# Mutating an antibody against a bacterial MmcQ-like protein

The target, a bacterial MmcQ-like protein: MDFQQLRRYCLAKPGAIEDFPFGDDTHVIKVGGKMFALLTEKEQIPHISLKGEPEFSELLRAQYDAVKPGYHLNKRHWNTAEMDGSLPEEEVKGWIDLSYQLVVKGLKKAVRDELLM

The starting antibody Fv, numbered sequentially along each chain: VH: EVQLVESGGGLVQPGGSLRLSCAASGFTLSDYWMHWVRQAPGKGLEWVASIHSLADVAYYADSVKGRFTISADTSKNTAYLQMNSLRAEDTAVYYCARGSEPVGTPRVSLRLYWGQGTLVTVSS VL: DIQMTQSPSSLSASVGDRVTITCRASQSILTYPAWYQQKPGKAPKLLIYSATRLESGVPSRFSGSRSGTDFTLTISSLQPEDFATYYCQQTDLVTMPLTFGQGTKVEIK

Here is the predicted structure of the unmutated complex.
Amino acid sequence: MDFQQLRRYCLAKPGAIEDFPFGDDTHVIKVGGKMFALLTEKEQIPHISLKGEPEFSELLRAQYDAVKPGYHLNKRHWNTAEMDGSLPEEEVKGWIDLSYQLVVKGLKKAVRDELLM
Amino acid sequence: EVQLVESGGGLVQPGGSLRLSCAASGFTLSDYWMHWVRQAPGKGLEWVASIHSLADVAYYADSVKGRFTISADTSKNTAYLQMNSLRAEDTAVYYCARGSEPVGTPRVSLRLYWGQGTLVTVSS
Amino acid sequence: DIQMTQSPSSLSASVGDRVTITCRASQSILTYPAWYQQKPGKAPKLLIYSATRLESGVPSRFSGSRSGTDFTLTISSLQPEDFATYYCQQTDLVTMPLTFGQGTKVEIK
């Protein structure tokens, strides 16, 4: 997946919005005011940072060289995937789905109720 | 005004093919989730397929997976359902529906806006 | 997959009756169901969304409620135009499949 394909997939999640708290080059994708994806591009290679359960995040890092602990993020819950062509696209979509689900599940009830109108 | 108009229904033999169209007006189709929902005579509503053409993602019910293909032509603001290897149990009114919110909306109401449906009859 | 089990499958009632229809999710869900009314030969019409919110133009005799995985549609005083089939519907936020209850047919007694 290229950068725009990743970005569009994230933004298609219900209630997802894009924000640029760190400047135009860093795309933060939020739901209910909480980040579920962070997208950057370094040397024309997309990087996506995603939330996961700690044990699952460790398994991914052990399985894929292109998956590292999240830079400047809680390393127990956040991984950064380098989209260098080595990662299966359908698995990456699944990781985005899991990150979104975790963030929505963790929203305070009042925030989740407002999101769900 | 928001409008969804289904077409392409008709009589077809088992094993045949048919393509349904859902012409959208009053909104940009690629900004929304689009759905096909069917209703067999005297039966309930059954989800068939969903697409978000901007995100390049589609999902299918197990009953139609491998036989049906949902697609969109953004230049015509139209969604399609290609139905192959049709069976008698595919006989239904097919509704097109739009999801509730466009991309970039910070809320999810999960409401559907429905077309009027097109009848597909699969019979010898 | 989440299943929506709707009950009763049919009921007979008189004009003026209070009618309650229940929809149960097979597991805890992150979203709240919608309720639709359908008359013969017509597309479904939205009544209630987000479990409790009344759609614009829908009479106030319709209401929705939620308790855990149980969701209810109530018609406080049944009118002649309310004889129809009612469906609950939920949407998975992640993969966007639509899940419908099997329907409740409300018939004149």

Every structure and every change in binding here comes from computation, not measurement.

## Light-chain T31S and V94T

True or false: with light-chain T31S and V94T, the antibody binds less well than its parent, the starting design? True, predicted binding weakens.

Light-chain Thr31 rests against target Leu116, while serine makes no lasting contact here. Light-chain Val94 touches target Asp97 and Gln101 and makes a backbone hydrogen bond to Lys13; threonine loses Asp97 and shifts that bond to Gln101. Either mutation could be responsible, and neither is kept.

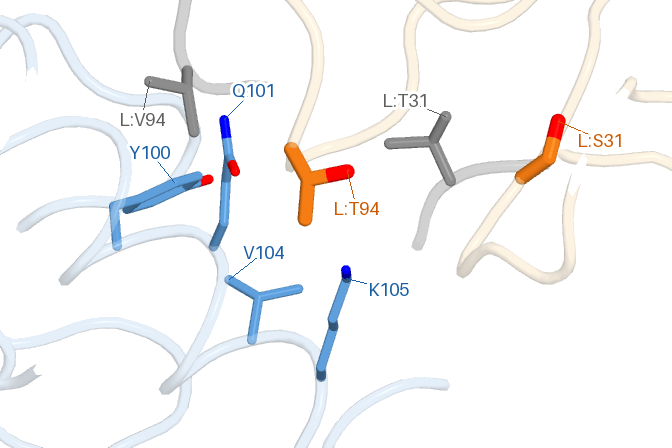
Light-chain V94T and T31S near target Tyr100, Gln101, Val104 and Lys105, with the parent overlaid on the mutant's pose (old side chains gray, new orange, target blue). Each close-up shows one of several predicted models, with close polar atoms joined by dashes; only those that persist from model to model count as bonds in the text.

## Heavy-chain V57T

Does heavy-chain V57T affect binding? It seems to: predicted binding improves.

Both side chains lie against target Tyr9. Threonine keeps valine's branched shape but swaps a methyl for a hydroxyl, which may suit a partly exposed spot. This mutant becomes the parent.

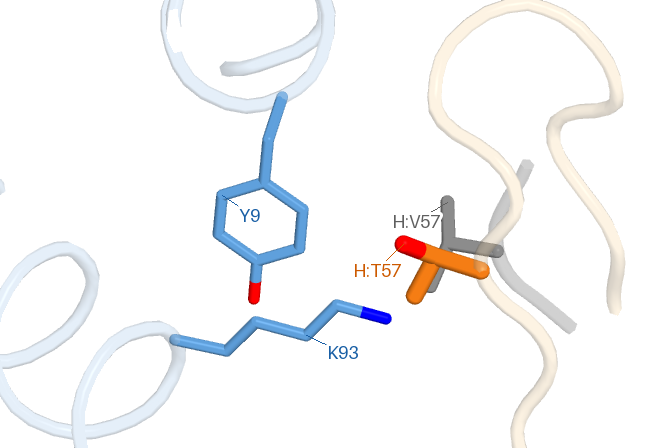
Heavy-chain V57T beside target Tyr9 and Lys93.

## Heavy-chain G99M and light-chain Y32W

Do heavy-chain G99M and light-chain Y32W leave affinity unchanged? No, computed affinity actually rises.

Tryptophan gives up tyrosine's hydrogen bond to target Asp113 but still lies against Asp113 and Leu116. Heavy-chain position 99 has no stable target contact before or after. Light-chain Leu93 and Val94 now reach target Tyr100, suggesting a snugger fit, though the credit cannot be divided. Both mutations carry forward.

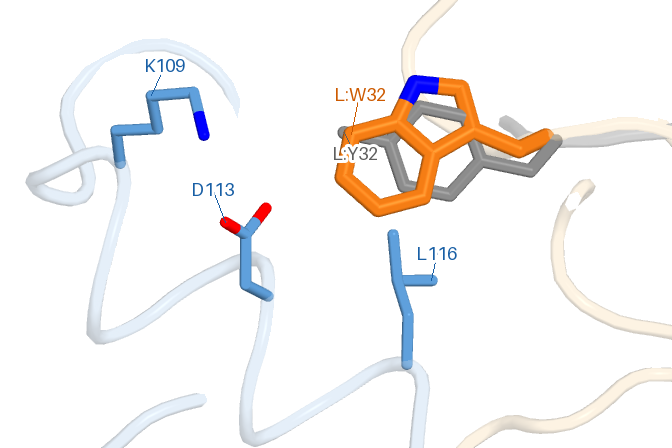
Light-chain Y32W with target Lys109, Asp113 and Leu116.

## Heavy-chain T105G and V108S

Would heavy-chain T105G and V108S make the antibody better? Probably not; the prediction is far worse.

The mutant cannot be placed reliably on the target. In the parent, heavy-chain Thr105 only grazes the surface, but Val108 nestles among target Pro14, Leu115 and Leu116, its backbone hydrogen-bonded to that of Leu115. Serine may undo this hydrophobic anchor, and glycine may loosen the loop. The parent stays.

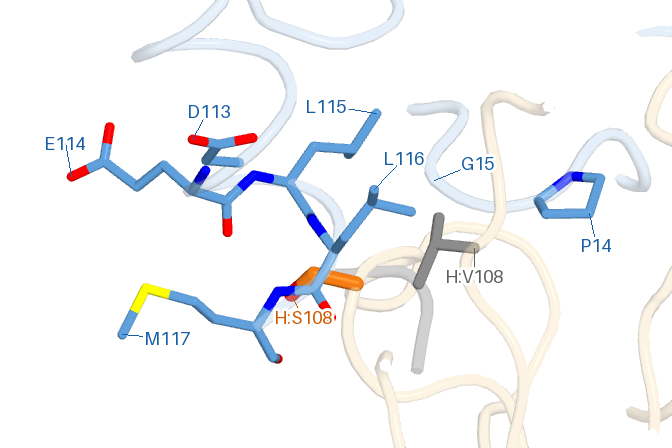
Heavy-chain V108S overlaid on the parent's pose, near target Pro14, Leu115 and Leu116.

## Light-chain T31S and P97I

True or false: with light-chain T31S and P97I, the antibody no longer binds as well as the parent? False; it is predicted to bind better.

Serine settles against target Leu116, which threonine only brushes in this parent. Light-chain position 97 holds no steady target contact either way, so any effect is probably indirect. Elsewhere, heavy-chain Arg107 gains contact with target Glu114, while light-chain Trp32 loses target Asp113. Both mutations are kept.

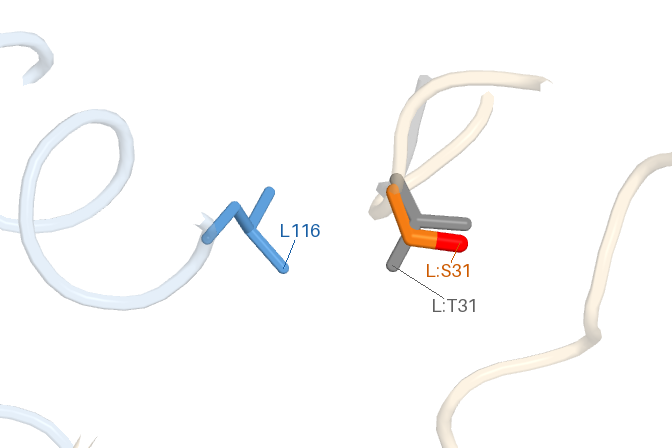
Light-chain T31S beside target Leu116.

## Heavy-chain V103Q and light-chain R53Y

Do heavy-chain V103Q and light-chain R53Y affect binding? In the prediction, they don't appear to.

Heavy-chain Val103 sits against target Leu11 and Ala12, which glutamine merely skims. Tyrosine preserves arginine's contact with target Met117, and light-chain Ser50 gains packing against target Leu116. Small gains and losses may cancel. Neither mutation is kept.

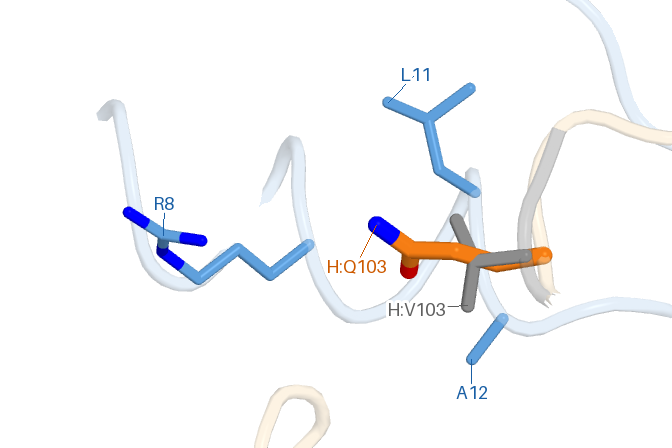
Heavy-chain V103Q with target Arg8, Leu11 and Ala12.

## Heavy-chain G104K and R107V

Do heavy-chain G104K and R107V leave affinity intact? No, predicted affinity drops sharply.

No convincing bound arrangement emerges. Valine cannot form heavy-chain Arg107's salt bridge to target Glu114, and lysine may be too bulky where Gly104 of the same loop skirts target Leu11, Ala16 and Ile17. Either could explain the loss, and both are discarded.

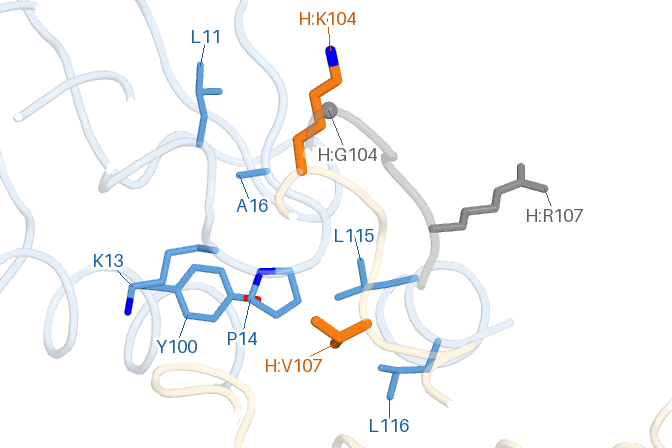
Heavy-chain G104K and R107V overlaid on the parent's pose, near target Leu11, Pro14, Ala16 and Leu115.

## Heavy-chain G104V and S109H

Would heavy-chain G104V and S109H improve the antibody? Probably not; modelled binding is much worse.

Again, the mutant's placement is uncertain. Both original residues touch the target only lightly, heavy-chain Ser109 near target Leu116 and Met117. Both mutants replacing heavy-chain Gly104 fare badly, hinting that its small size or backbone freedom matters, though neither isolates it. The parent stands.

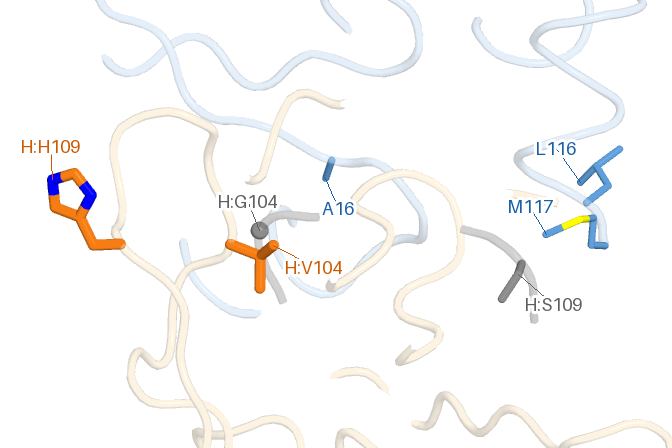
Heavy-chain G104V and S109H with target Ala16, Leu116 and Met117.

## Heavy-chain W33E and H52M

True or false: with heavy-chain W33E and H52M, the antibody falls short of the parent? True, it is expected to bind far less well.

The parent grips target Ala12, with heavy-chain Trp33 hydrogen-bonding to its backbone and heavy-chain His52 pressed against it. The mutant yields no trustworthy complex, plausibly because both rings are gone and glutamate cannot donate tryptophan's hydrogen bond. Both mutations are dropped.

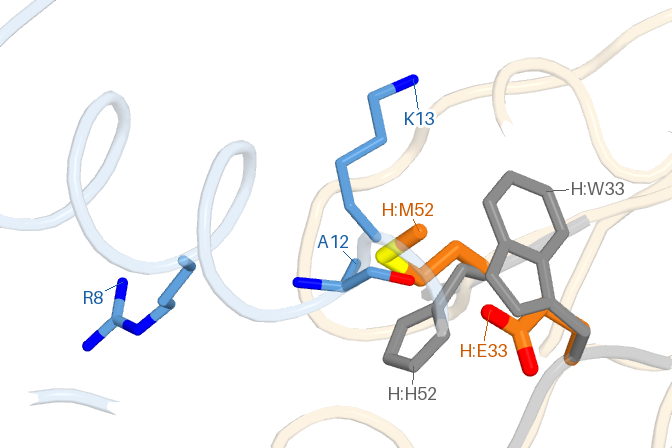
Heavy-chain H52M and W33E overlaid on the parent's pose, near target Arg8, Ala12 and Lys13.

## Heavy-chain Y59L and light-chain S31Y

Do heavy-chain Y59L and light-chain S31Y make a difference? They seem to: predicted binding weakens.

Leucine loses heavy-chain Tyr59's hydrogen bond to target Tyr9. The new light-chain Tyr31 still meets target Leu116, but its neighbor Trp32 no longer does, perhaps crowded out. Either loss could matter, and the parent is retained.

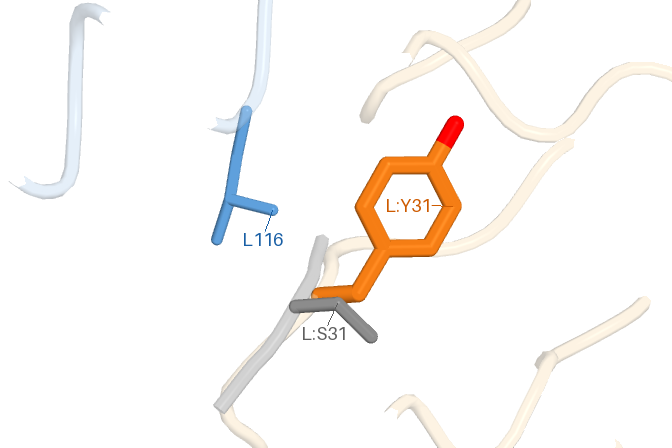
Light-chain S31Y beside target Leu116.

## Light-chain S31T

Does reverting with light-chain S31T leave affinity intact? Yes, computed affinity is about the same.

Threonine also contacts target Leu116. Light-chain Leu30 and Trp32 lose some packing, while heavy-chain Arg107 and light-chain Arg53 pick up target Met117. The tie suggests that V94T drove the earlier loss and P97I the earlier gain when each accompanied T31S, although the backgrounds differ. Serine stays.

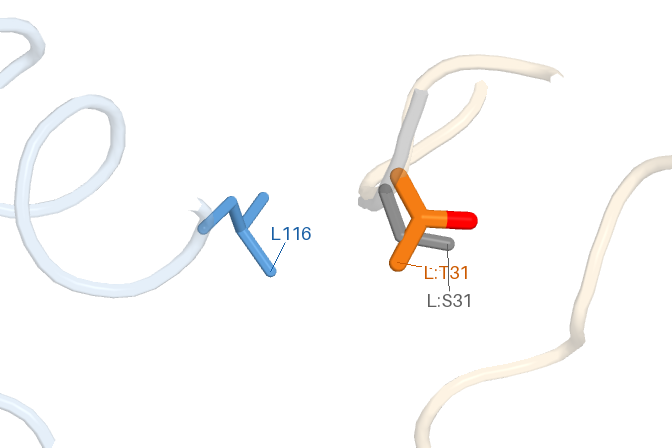
Light-chain S31T beside target Leu116.

## Heavy-chain L54D and T57V

Would heavy-chain L54D and T57V make the antibody better? Probably not; predicted binding looks unchanged.

Where leucine hardly reaches target Arg8, aspartate lies against it and adds a backbone hydrogen bond. Valine keeps the contact with target Tyr9. Since threonine was favored there earlier, a gain from aspartate may offset the reversion. Neither is adopted.

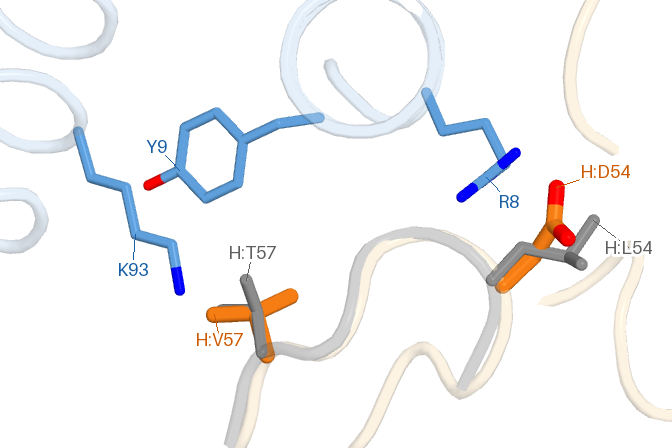
Heavy-chain T57V and L54D with target Arg8, Tyr9 and Lys93.

## Heavy-chain D56Y and light-chain L93Y

True or false: with heavy-chain D56Y and light-chain L93Y, the antibody binds less well than the parent? True, according to the prediction.

Replacing heavy-chain Asp56 removes a negative charge near target Glu89 and preserves the backbone hydrogen bond to target Lys93, which sounds helpful. But light-chain Tyr93 loses leucine's contact with target Pro14, and light-chain Leu30 and Ser31 lose their packing too. The larger ring may fit this hydrophobic patch poorly, though it is not tested alone. The parent remains.

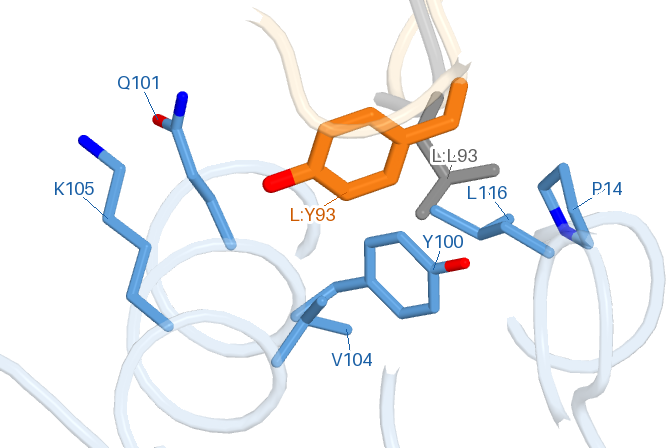
Light-chain L93Y among target Pro14, Tyr100, Val104 and Leu116.

## Heavy-chain L54Y

Does heavy-chain L54Y affect binding? Not noticeably, in the prediction.

Tyrosine leans on target Arg8, but heavy-chain Ala55 loses target Tyr9 and heavy-chain Asp56 loses its bond to target Lys93. This looks like an even trade, and the mutation is not kept.

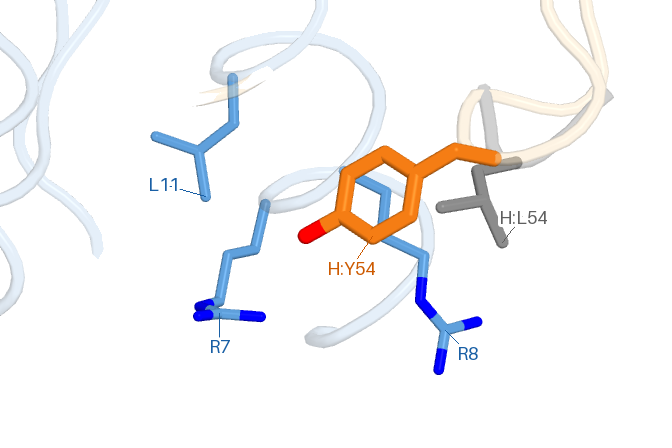
Heavy-chain L54Y with target Arg7, Arg8 and Leu11.

## What this target wants

The best design carries heavy-chain V57T and G99M with light-chain T31S, Y32W and P97I, and is predicted to bind far better than the start.

Its sequence: VH: EVQLVESGGGLVQPGGSLRLSCAASGFTLSDYWMHWVRQAPGKGLEWVASIHSLADTAYYADSVKGRFTISADTSKNTAYLQMNSLRAEDTAVYYCARMSEPVGTPRVSLRLYWGQGTLVTVSS VL: DIQMTQSPSSLSASVGDRVTITCRASQSILSWPAWYQQKPGKAPKLLIYSATRLESGVPSRFSGSRSGTDFTLTISSLQPEDFATYYCQQTDLVTMILTFGQGTKVEIK

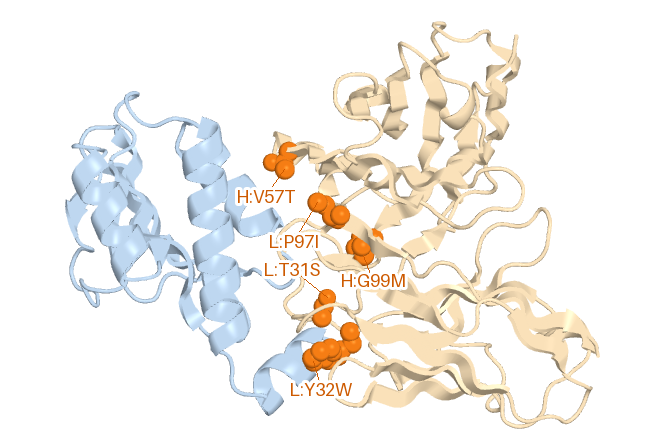
The final complex, with the target pale blue, the antibody pale orange and side chains that differ from the start as orange spheres.

The predictions favor hydrophobic cover over target Pro14, Tyr100, Val104 and Leu116, supplied by heavy-chain Val108 and light-chain Leu30, Trp32, Leu93, Val94 and Met96. They also favor keeping the heavy chain's polar links: Trp33 donating a hydrogen bond to target Ala12, with His52 alongside; Tyr59 bonding to target Tyr9; and positively charged Arg107 facing target Glu114.

Heavy-chain position 57 appears to prefer threonine, the only gain isolated by a single mutation. Heavy-chain position 54 tolerates varied side chains, and light-chain position 31 accepts serine or threonine. Residues without direct contact, such as light-chain Ile97, may also help.

The cautions come from paired mutations, so they are less certain for any one position. The predictions argue against enlarging heavy-chain Gly104 or Ser109, placing tyrosine at light-chain positions 31 or 93, and making heavy-chain Val108 or light-chain Val94 polar.